Mutational analysis of a minibinder against an NlpC/P60 domain

The target is an NlpC/P60 domain-containing protein from Microbacteriaceae.

Target sequence: MAGAGKLVPYGERQRGDLIFWGSAGDYYHVAIYLGNGQIIEAPNPNAPVRIHSIWGAPTGMVGRPSA

Starting binder sequence: SKLVVKLIKQIIAEAIRMSPEEAKELFRKYFGDDEELEKEFMSYIEKKRKKYEEKGLSPNDVNGEYISPSGFSDRVKKKMEERAKKWLQ

Predicted structure:
């Protein structure tokens, strides 16, 4: 499980879920899902945030935060 | 780490786009039930939303915005980093 939440199949993603690239334990990128195939992300730590379509090949599971 | 900083910035940016009630729910999902931390987080979000309004922009127009956690106390920043790190493990 990534962090203090749960992993959910990518096809069940909801607004607020974490979209991951890479593999569990070795992610290289993360974004927050906004719905409608859109994400908010920072391309690098010093870049402005961007809103745009999901790109590349996200993992088959998303993270659903739950404190 | 680079992912920790990116995640925190993305959470802040998303929270700015939400109603106050939605932003509180987002905060609790990521950072847990901590009244003091939540209060500081919401104060920051409210300040940012005010700045957009002063510029004649919608808070929903955060695209292209530089978001920095530097406005939070060191204690709050450290706690946010600790929580974000868990999400990326």
């Amino acid at each position: 499980m990534a962090g203090a939440g749960k992993l959910v199949p990518y096809g069940e993603r909801q607004r607020g879920d974490l979209i991951f690239w890479g593999s569990a334990g070795d992610y290289y990128h993360v974004a927050i899902y906004l719905g409608n195939g859109q994400i908010i992300e920072a391309p690098n730590p010093n870049a402005p945030v961007r809103i745009h379509s999901i790109w590349g090949a996200p993992t088959g599971m998303v993270g659903r935060p739950s404190a | 780490s680079k992912l920790v900083v990116k995640l925190i910035k993305q959470i802040i940016a998303e929270a700015i786009r939400m109603s106050p009630e939605e932003a509180k729910e987002l905060f609790r999902k990521y950072f847990g039930d901590d009244e003091e931390l939540e209060k500081e987080f919401m104060s920051y979000i409210e300040k940012k939303r005010k700045k957009y309004e002063e510029k004649g922009l919608s808070p929903n127009d955060v695209n292209g915005e530089y978001i920095s956690p530097s406005g939070f106390s060191d204690r709050v920043k450290k706690k946010m980093e600790e929580r974000a790190k868990k999400w990326l493990q």

All structures and binding outcomes given here are predictions, with no measurements behind them.

For binding to the target, the combination of binder mutations p.Gln10Arg, p.Glu14Gln and p.Tyr30Ala is predicted to be strongly detrimental. In the starting design, which serves as the reference, Gln10 in helix 1 hydrogen-bonds to the backbone of target Val30 and Ala42, and Glu14 forms a salt bridge with target Arg15. Binder Tyr30, in helix 2, bonds to the backbone of target Gly16 and lies against target Leu18 and Pro65. The mutant cannot be placed reliably, and any of the three changes could be responsible.

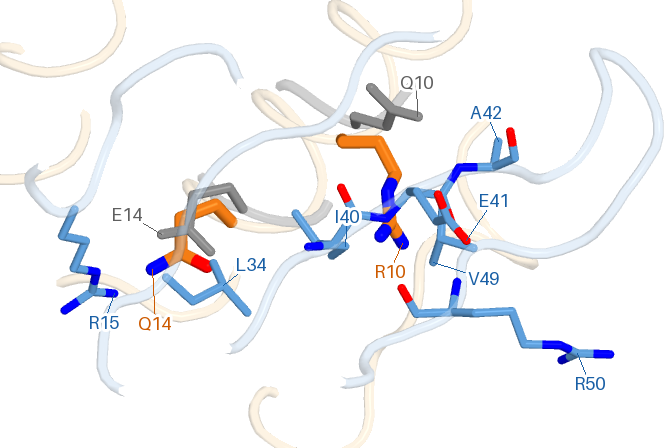
Mutations p.Gln10Arg and p.Glu14Gln are overlaid on the reference pose, with old side chains gray, new ones orange and target residues, including Arg15, Glu41 and Ala42, blue. Throughout, dashed lines are the polar contacts of just the one model drawn; the text goes by what most predictions agree on, which may be fewer bonds.

The modelled grip of the p.Ala13Leu, p.Lys29Val and p.Trp87Glu mutant neither tightens nor loosens appreciably, and the reference is kept. Binder Leu13 extends from target Val49 to Ile40, while binder Val29 stays against target Pro65. In helix 4, Glu87 retains the tryptophan's contacts with target Ala4, Leu18 and Pro65, which may explain why so different a side chain is tolerated.

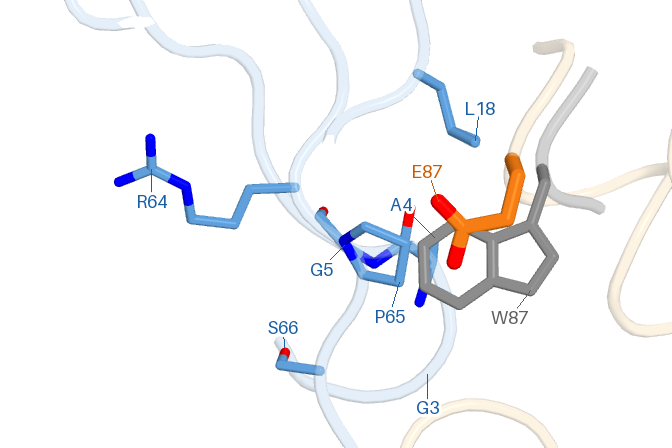
Mutation p.Trp87Glu is shown with target Ala4, Gly5, Leu18 and Pro65.

With p.Lys9Asp and p.Lys86Leu, predicted binding deteriorates versus the reference. Binder Lys9 hydrogen-bonds to the backbone of target Pro45 and Ala47, whereas aspartate, short and unable to donate to carbonyls, only grazes this loop. Binder position 86 is peripheral with either side chain, so position 9 is the likelier cause.

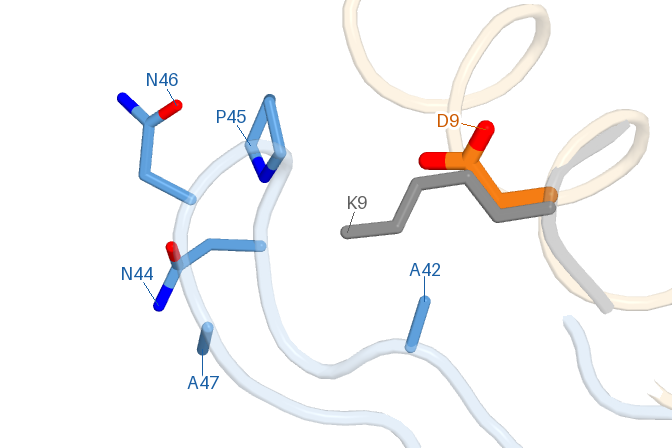
Mutation p.Lys9Asp is shown beside target Ala42, Pro45 and Ala47.

The pair p.Leu7Ile and p.Tyr30Trp probably makes no difference to computed binding and is not retained. Binder Ile7 gains contact with target Val30, while binder Leu88 loses it. The binder's new Trp30 still covers target Leu18 and Pro65 but lacks the bond to target Gly16. Backbone hydrogen bonds gained elsewhere may offset the losses.

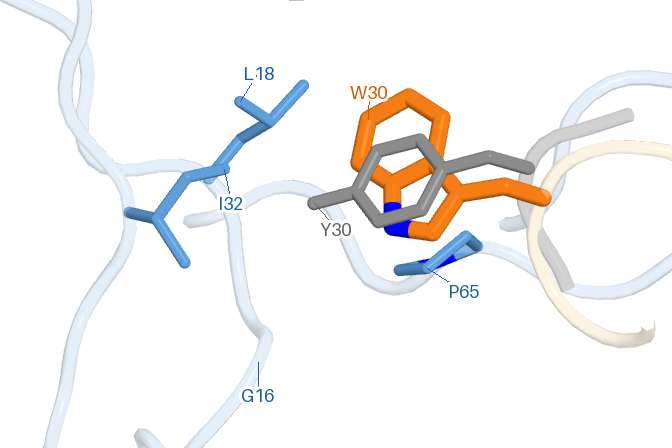
Mutation p.Tyr30Trp is shown among target Gly16, Leu18, Ile32 and Pro65.

For binding to the target, p.Lys2Phe, p.Lys9Trp and p.Gly32Thr together are predicted to be detrimental. Both binder lysines meet target Pro45 in the reference, and binder Gly32 sits in a loop at the fringe. No dependable pose emerges, although the result is consistent with a useful role for the Lys9 hydrogen bonds.

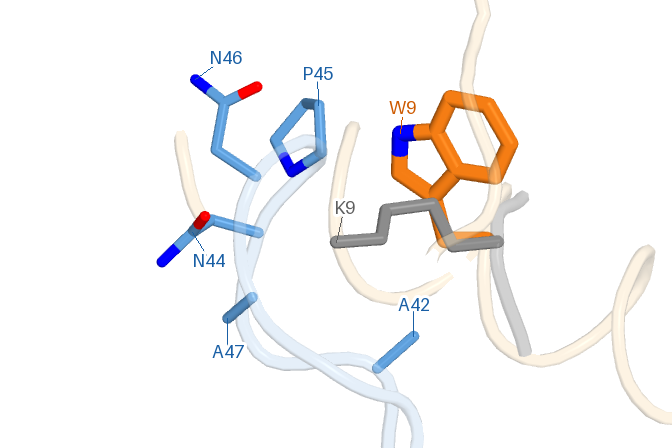
Mutation p.Lys9Trp is shown near target Asn44, Pro45 and Ala47.

The expected grip of the p.Gln10Arg, p.Ala13Phe and p.Met18Asp mutant loosens greatly, and its placement is uncertain. Binder Gln10 normally fits against target Ile32 and Glu41, where the longer, charged arginine may be unable to reproduce its backbone bonds. The binder's Phe13 could also crowd target Val49, whereas Met18 has little contact to lose.

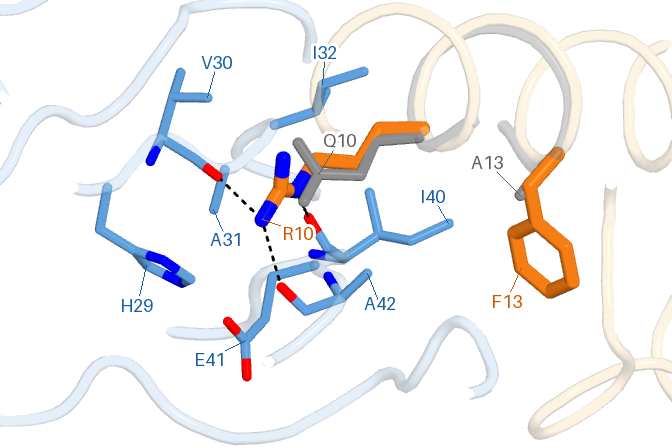
Mutations p.Gln10Arg and p.Ala13Phe are shown with target Val30, Ile32, Ile40 and Ala42.

With p.Arg28Trp, p.Lys29Arg and p.Val62Phe, predicted binding improves, and this mutant becomes the reference. Where binder Lys29 rests on target Pro65, Arg29 forms a salt bridge with target Asp17 and a hydrogen bond to the backbone of target Arg15. The guanidinium group can serve several acceptors at once, apparently outweighing the nearby positive charge of target Arg64. Binder positions 28 and 62 remain marginal, making Arg29 the plausible, though unisolated, source of the gain.

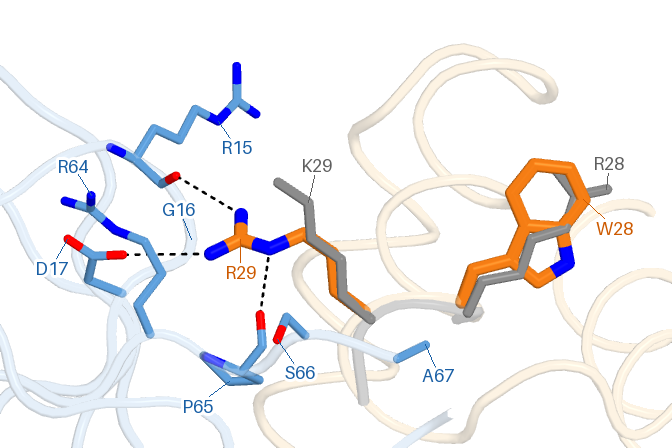
Mutations p.Lys29Arg and p.Arg28Trp are shown with target Arg15, Asp17, Arg64 and Ala67.

Combining p.Leu3Ile, p.Arg29Lys and p.Phe62Pro is expected to impair binding severely. The mutant gives up the new arginine and alters binder Leu3, which lies along target Tyr27, Tyr28 and His29. Proline might also distort the binder loop that meets target Val49 and Ile51. Without a trustworthy pose, these explanations remain conjecture.

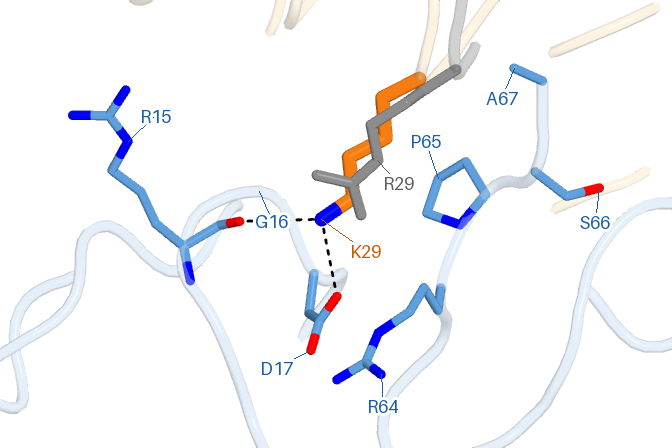
Mutation p.Arg29Lys is shown beside target Arg15, Asp17 and Pro65.

For binding to the target, the set p.Leu3Trp, p.Ala13Trp and p.Glu65Ile is computed to be detrimental. Binder Trp3 newly reaches target Phe20 and Val30, and binder Trp13 spreads over target Ile40, Val49 and Ile51. However, binder residue 65 loses its main-chain hydrogen bond to target Val49, and binder Ile11 leaves target Ile32. The added bulk may displace neighbouring contacts.

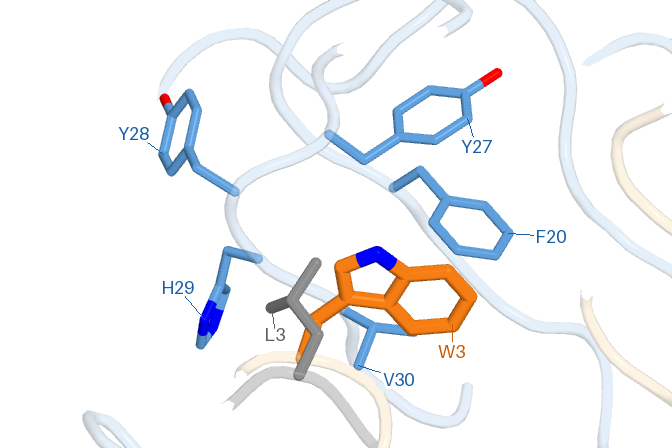
Mutation p.Leu3Trp is shown with target Phe20, Tyr27, His29 and Val30.

The modelled grip of the p.Lys6Met, p.Leu7Pro and p.Tyr30Phe mutant loosens. Binder Met6 still touches target His29, Asn44 and Pro45 but lacks the lysine's hydrogen bonds, and binder Phe30 has no hydroxyl to offer target Gly16. Binder Gln10 also loses its bond to target Ala42, perhaps because proline disturbs helix 1.

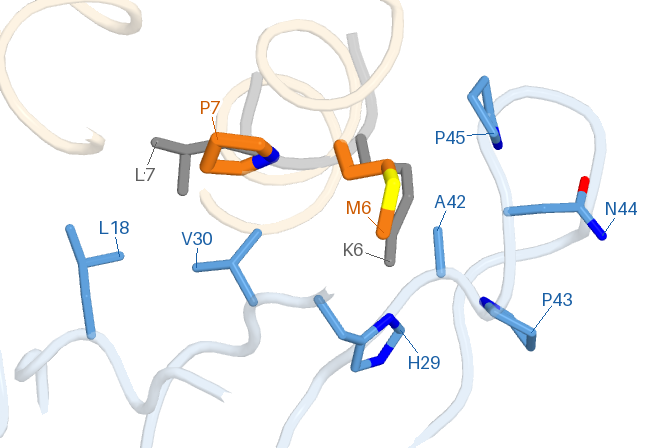
Mutations p.Lys6Met and p.Leu7Pro are shown near target His29, Val30, Ala42 and Pro45.

With p.Leu7Tyr, p.Ile11Lys and p.Gly64Thr, predicted binding deteriorates sharply, and no reliable complex forms in the model. Binder Leu7 and Ile11 both cover target Ile32, a nonpolar spot probably ill suited to a bulky phenol or a charge. Threonine may also disfavor the loop shape that lets binder Gly64 pair with the backbone of target Val49.

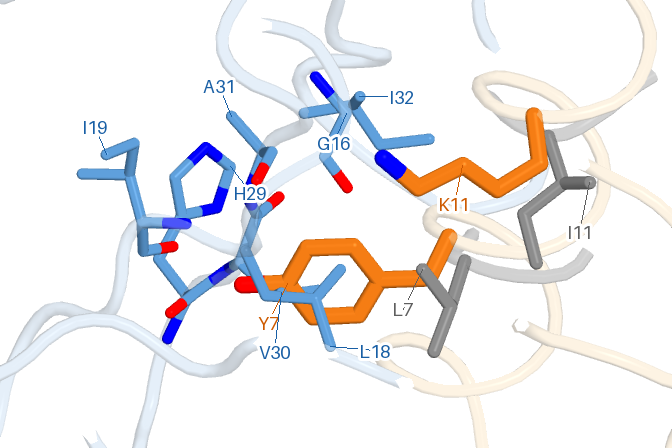
Mutations p.Leu7Tyr and p.Ile11Lys are overlaid on the reference pose beside target Leu18, Val30 and Ile32.

Together, p.Lys6Gln, p.Glu14Tyr and p.Trp28Arg are expected to improve binding greatly, and all three enter the reference. Binder Tyr14 replaces the salt bridge to target Arg15 with a hydrogen bond and lays its ring against target Gly16, Ile32 and Leu34. Binder Gln6 keeps the bond to the backbone of target Ala42 but not that to target His29, and the restored binder Arg28 stays peripheral. Burial of nonpolar surface by the tyrosine is a likely contributor, although it is not tested alone.

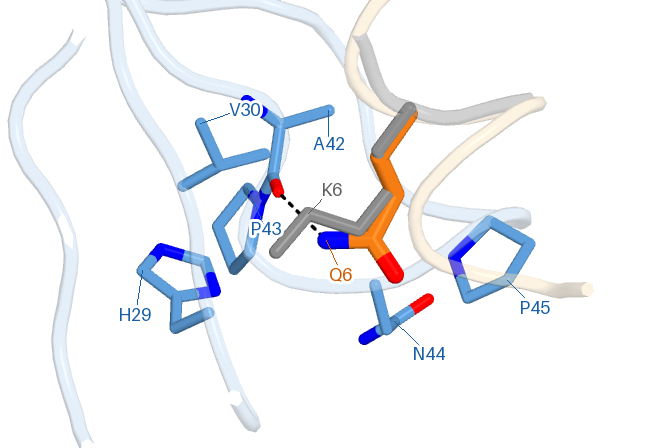
Mutation p.Lys6Gln is shown with target His29, Ala42, Asn44 and Pro45.

For binding to the target, p.Ala13Ser, p.Arg29Met and p.Glu65Asp are jointly predicted to be detrimental. Binder Ser13 and Asp65 preserve the existing contacts with target Val49. Binder Met29 still leans on target Pro65 but loses the salt bridge to target Asp17 and the backbone hydrogen bonds, which suggests that these polar interactions matter.

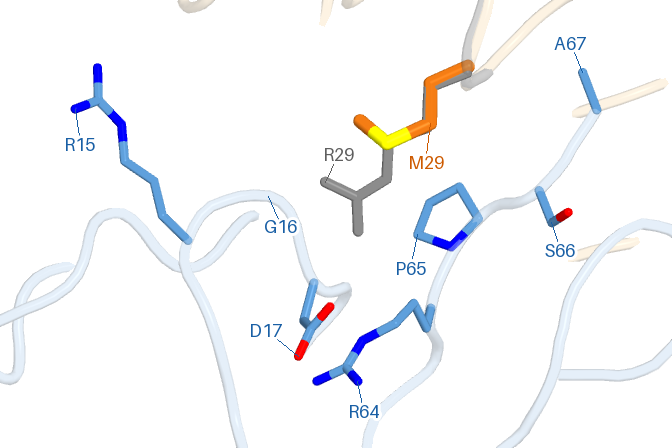
Mutation p.Arg29Met is shown near target Asp17, Arg64 and Pro65.

The computed grip of the p.Tyr14Asn and p.Arg29Glu mutant loosens. The small, polar Asn14 of the binder touches target Ile40 but no longer covers target Ile32 and Leu34. Binder Glu29 keeps only a main-chain bond to target Ala67 and cannot pair with the like-charged target Asp17. Either loss could account for the decline.

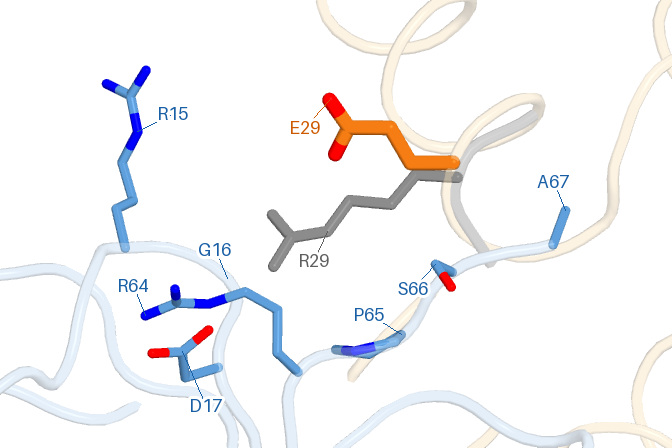
Mutation p.Arg29Glu is shown with target Asp17, Arg64 and Ala67.

With p.Gln10Phe, p.Arg29Lys and p.Tyr30Ile, modelled binding deteriorates greatly, and the pose is unresolved. Phenylalanine and isoleucine side chains cannot supply the hydrogen bonds that binder Gln10 and Tyr30 make to the target backbone. As with arginine, replacing Gln10 accompanies a large predicted loss, although other mutations are again present.

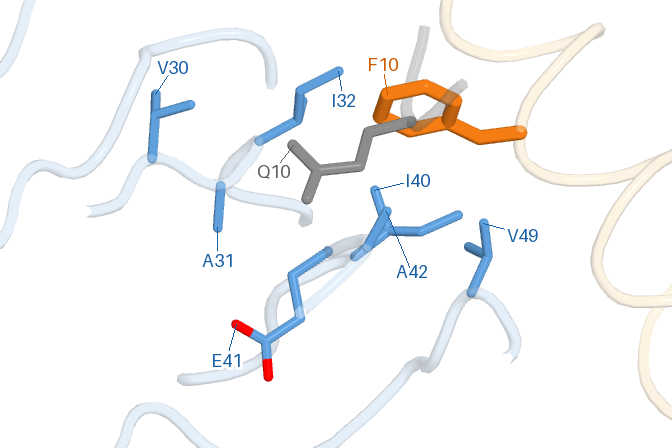
Mutation p.Gln10Phe is shown among target Val30, Ile32, Glu41 and Ala42.

The pair p.Pro69Leu and p.Leu88Val is predicted to improve binding and is carried into the reference. Binder Val88 keeps the leucine's contact with target Val30 but not with target Phe20, and binder loop position 69 has no consistent contact before or after. Binder Tyr30 gains target Leu18, and binder Trp87 gains target Gly5 and Ser66, but other contacts lapse. These shifts do not clearly explain the improvement.

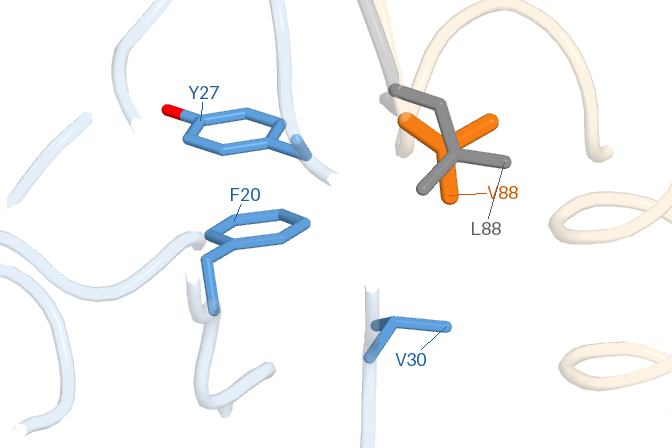
Mutation p.Leu88Val is shown beside target Phe20, Tyr27 and Val30.

For binding to the target, the combination p.Tyr14Leu, p.Leu69Pro and p.Val88Leu is computed to be strongly detrimental. Binder Leu14 still meets target Ile32 and Leu34 but misses target Ile40, which the tyrosine reaches in the current reference, and binder Arg29 loses some backbone bonds. Two of the mutations merely undo the preceding, more modest gain, so the size of the loss suggests that leucine is a poor substitute for Tyr14.

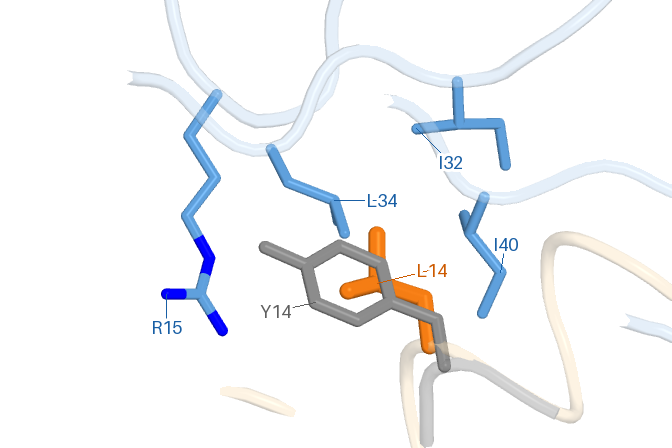
Mutation p.Tyr14Leu is shown with target Arg15, Ile32, Leu34 and Ile40.

The predicted grip of the p.Ala13Leu, p.Asn63Trp and p.Glu65Phe mutant loosens greatly. Binder Asn63 sits against target Arg50 and Ile51 and hydrogen-bonds to the latter's backbone, whereas tryptophan makes no lasting contact. Binder Gln6 and Lys9 also lose interactions with target Pro45. Because binder Phe65 keeps its main-chain bond to target Val49 and Leu13 is tolerated in an earlier mutant, position 63 is the leading suspect.

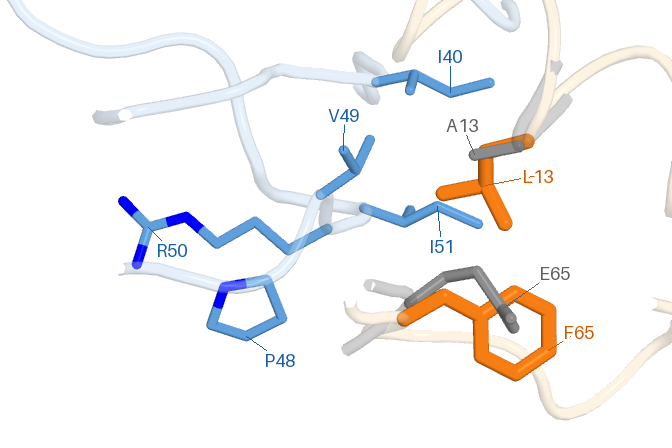
Mutations p.Ala13Leu and p.Glu65Phe are shown near target Ile40, Val49 and Arg50.

The best design overall carries p.Lys6Gln, p.Glu14Tyr, p.Lys29Arg, p.Val62Phe, p.Pro69Leu and p.Leu88Val. It has a confidently modelled interface and is predicted to bind far better than the starting design.

Its sequence: SKLVVQLIKQIIAYAIRMSPEEAKELFRRYFGDDEELEKEFMSYIEKKRKKYEEKGLSPNDFNGEYISLSGFSDRVKKKMEERAKKWVQ

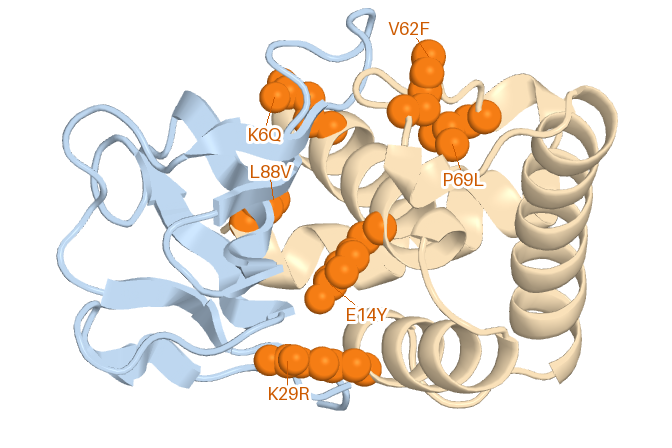
The whole complex is shown with the target pale blue, the binder pale orange and side chains that differ from the start as orange spheres.

The predictions favor a binder whose first helix combines hydrogen bonds to the target backbone with nonpolar packing. Binder Gln6, Lys9 and especially Gln10 supply the polar groups, engaging target Val30, Ala42 and Pro45. Aliphatic residues at binder positions 3, 7 and 11 cover the target from Tyr27 to Ile32, and tyrosine at 14 suits the patch of target Ile32, Leu34 and Ile40. Alanine suffices at binder position 13.

In helix 2, the models favor arginine at 29, paired with target Asp17, and tyrosine or tryptophan at 30 over target Leu18 and Pro65. The binder loop contributes Asn63 and the main chain of residue 65, bonded to target Ile51 and Val49 respectively. Binder Val88 and Leu69 are favored as a pair, while Trp87 appears replaceable despite its broad contact.

Since every mutant carries several changes, the cautions are inferences. The predictions argue against replacing binder Gln10, Tyr14, Arg29 or Asn63, removing the hydrogen-bonding lysine at 9, placing proline in helix 1 or a charge at 11, and adding large aromatic residues at 3 and 13 simply to enlarge the interface.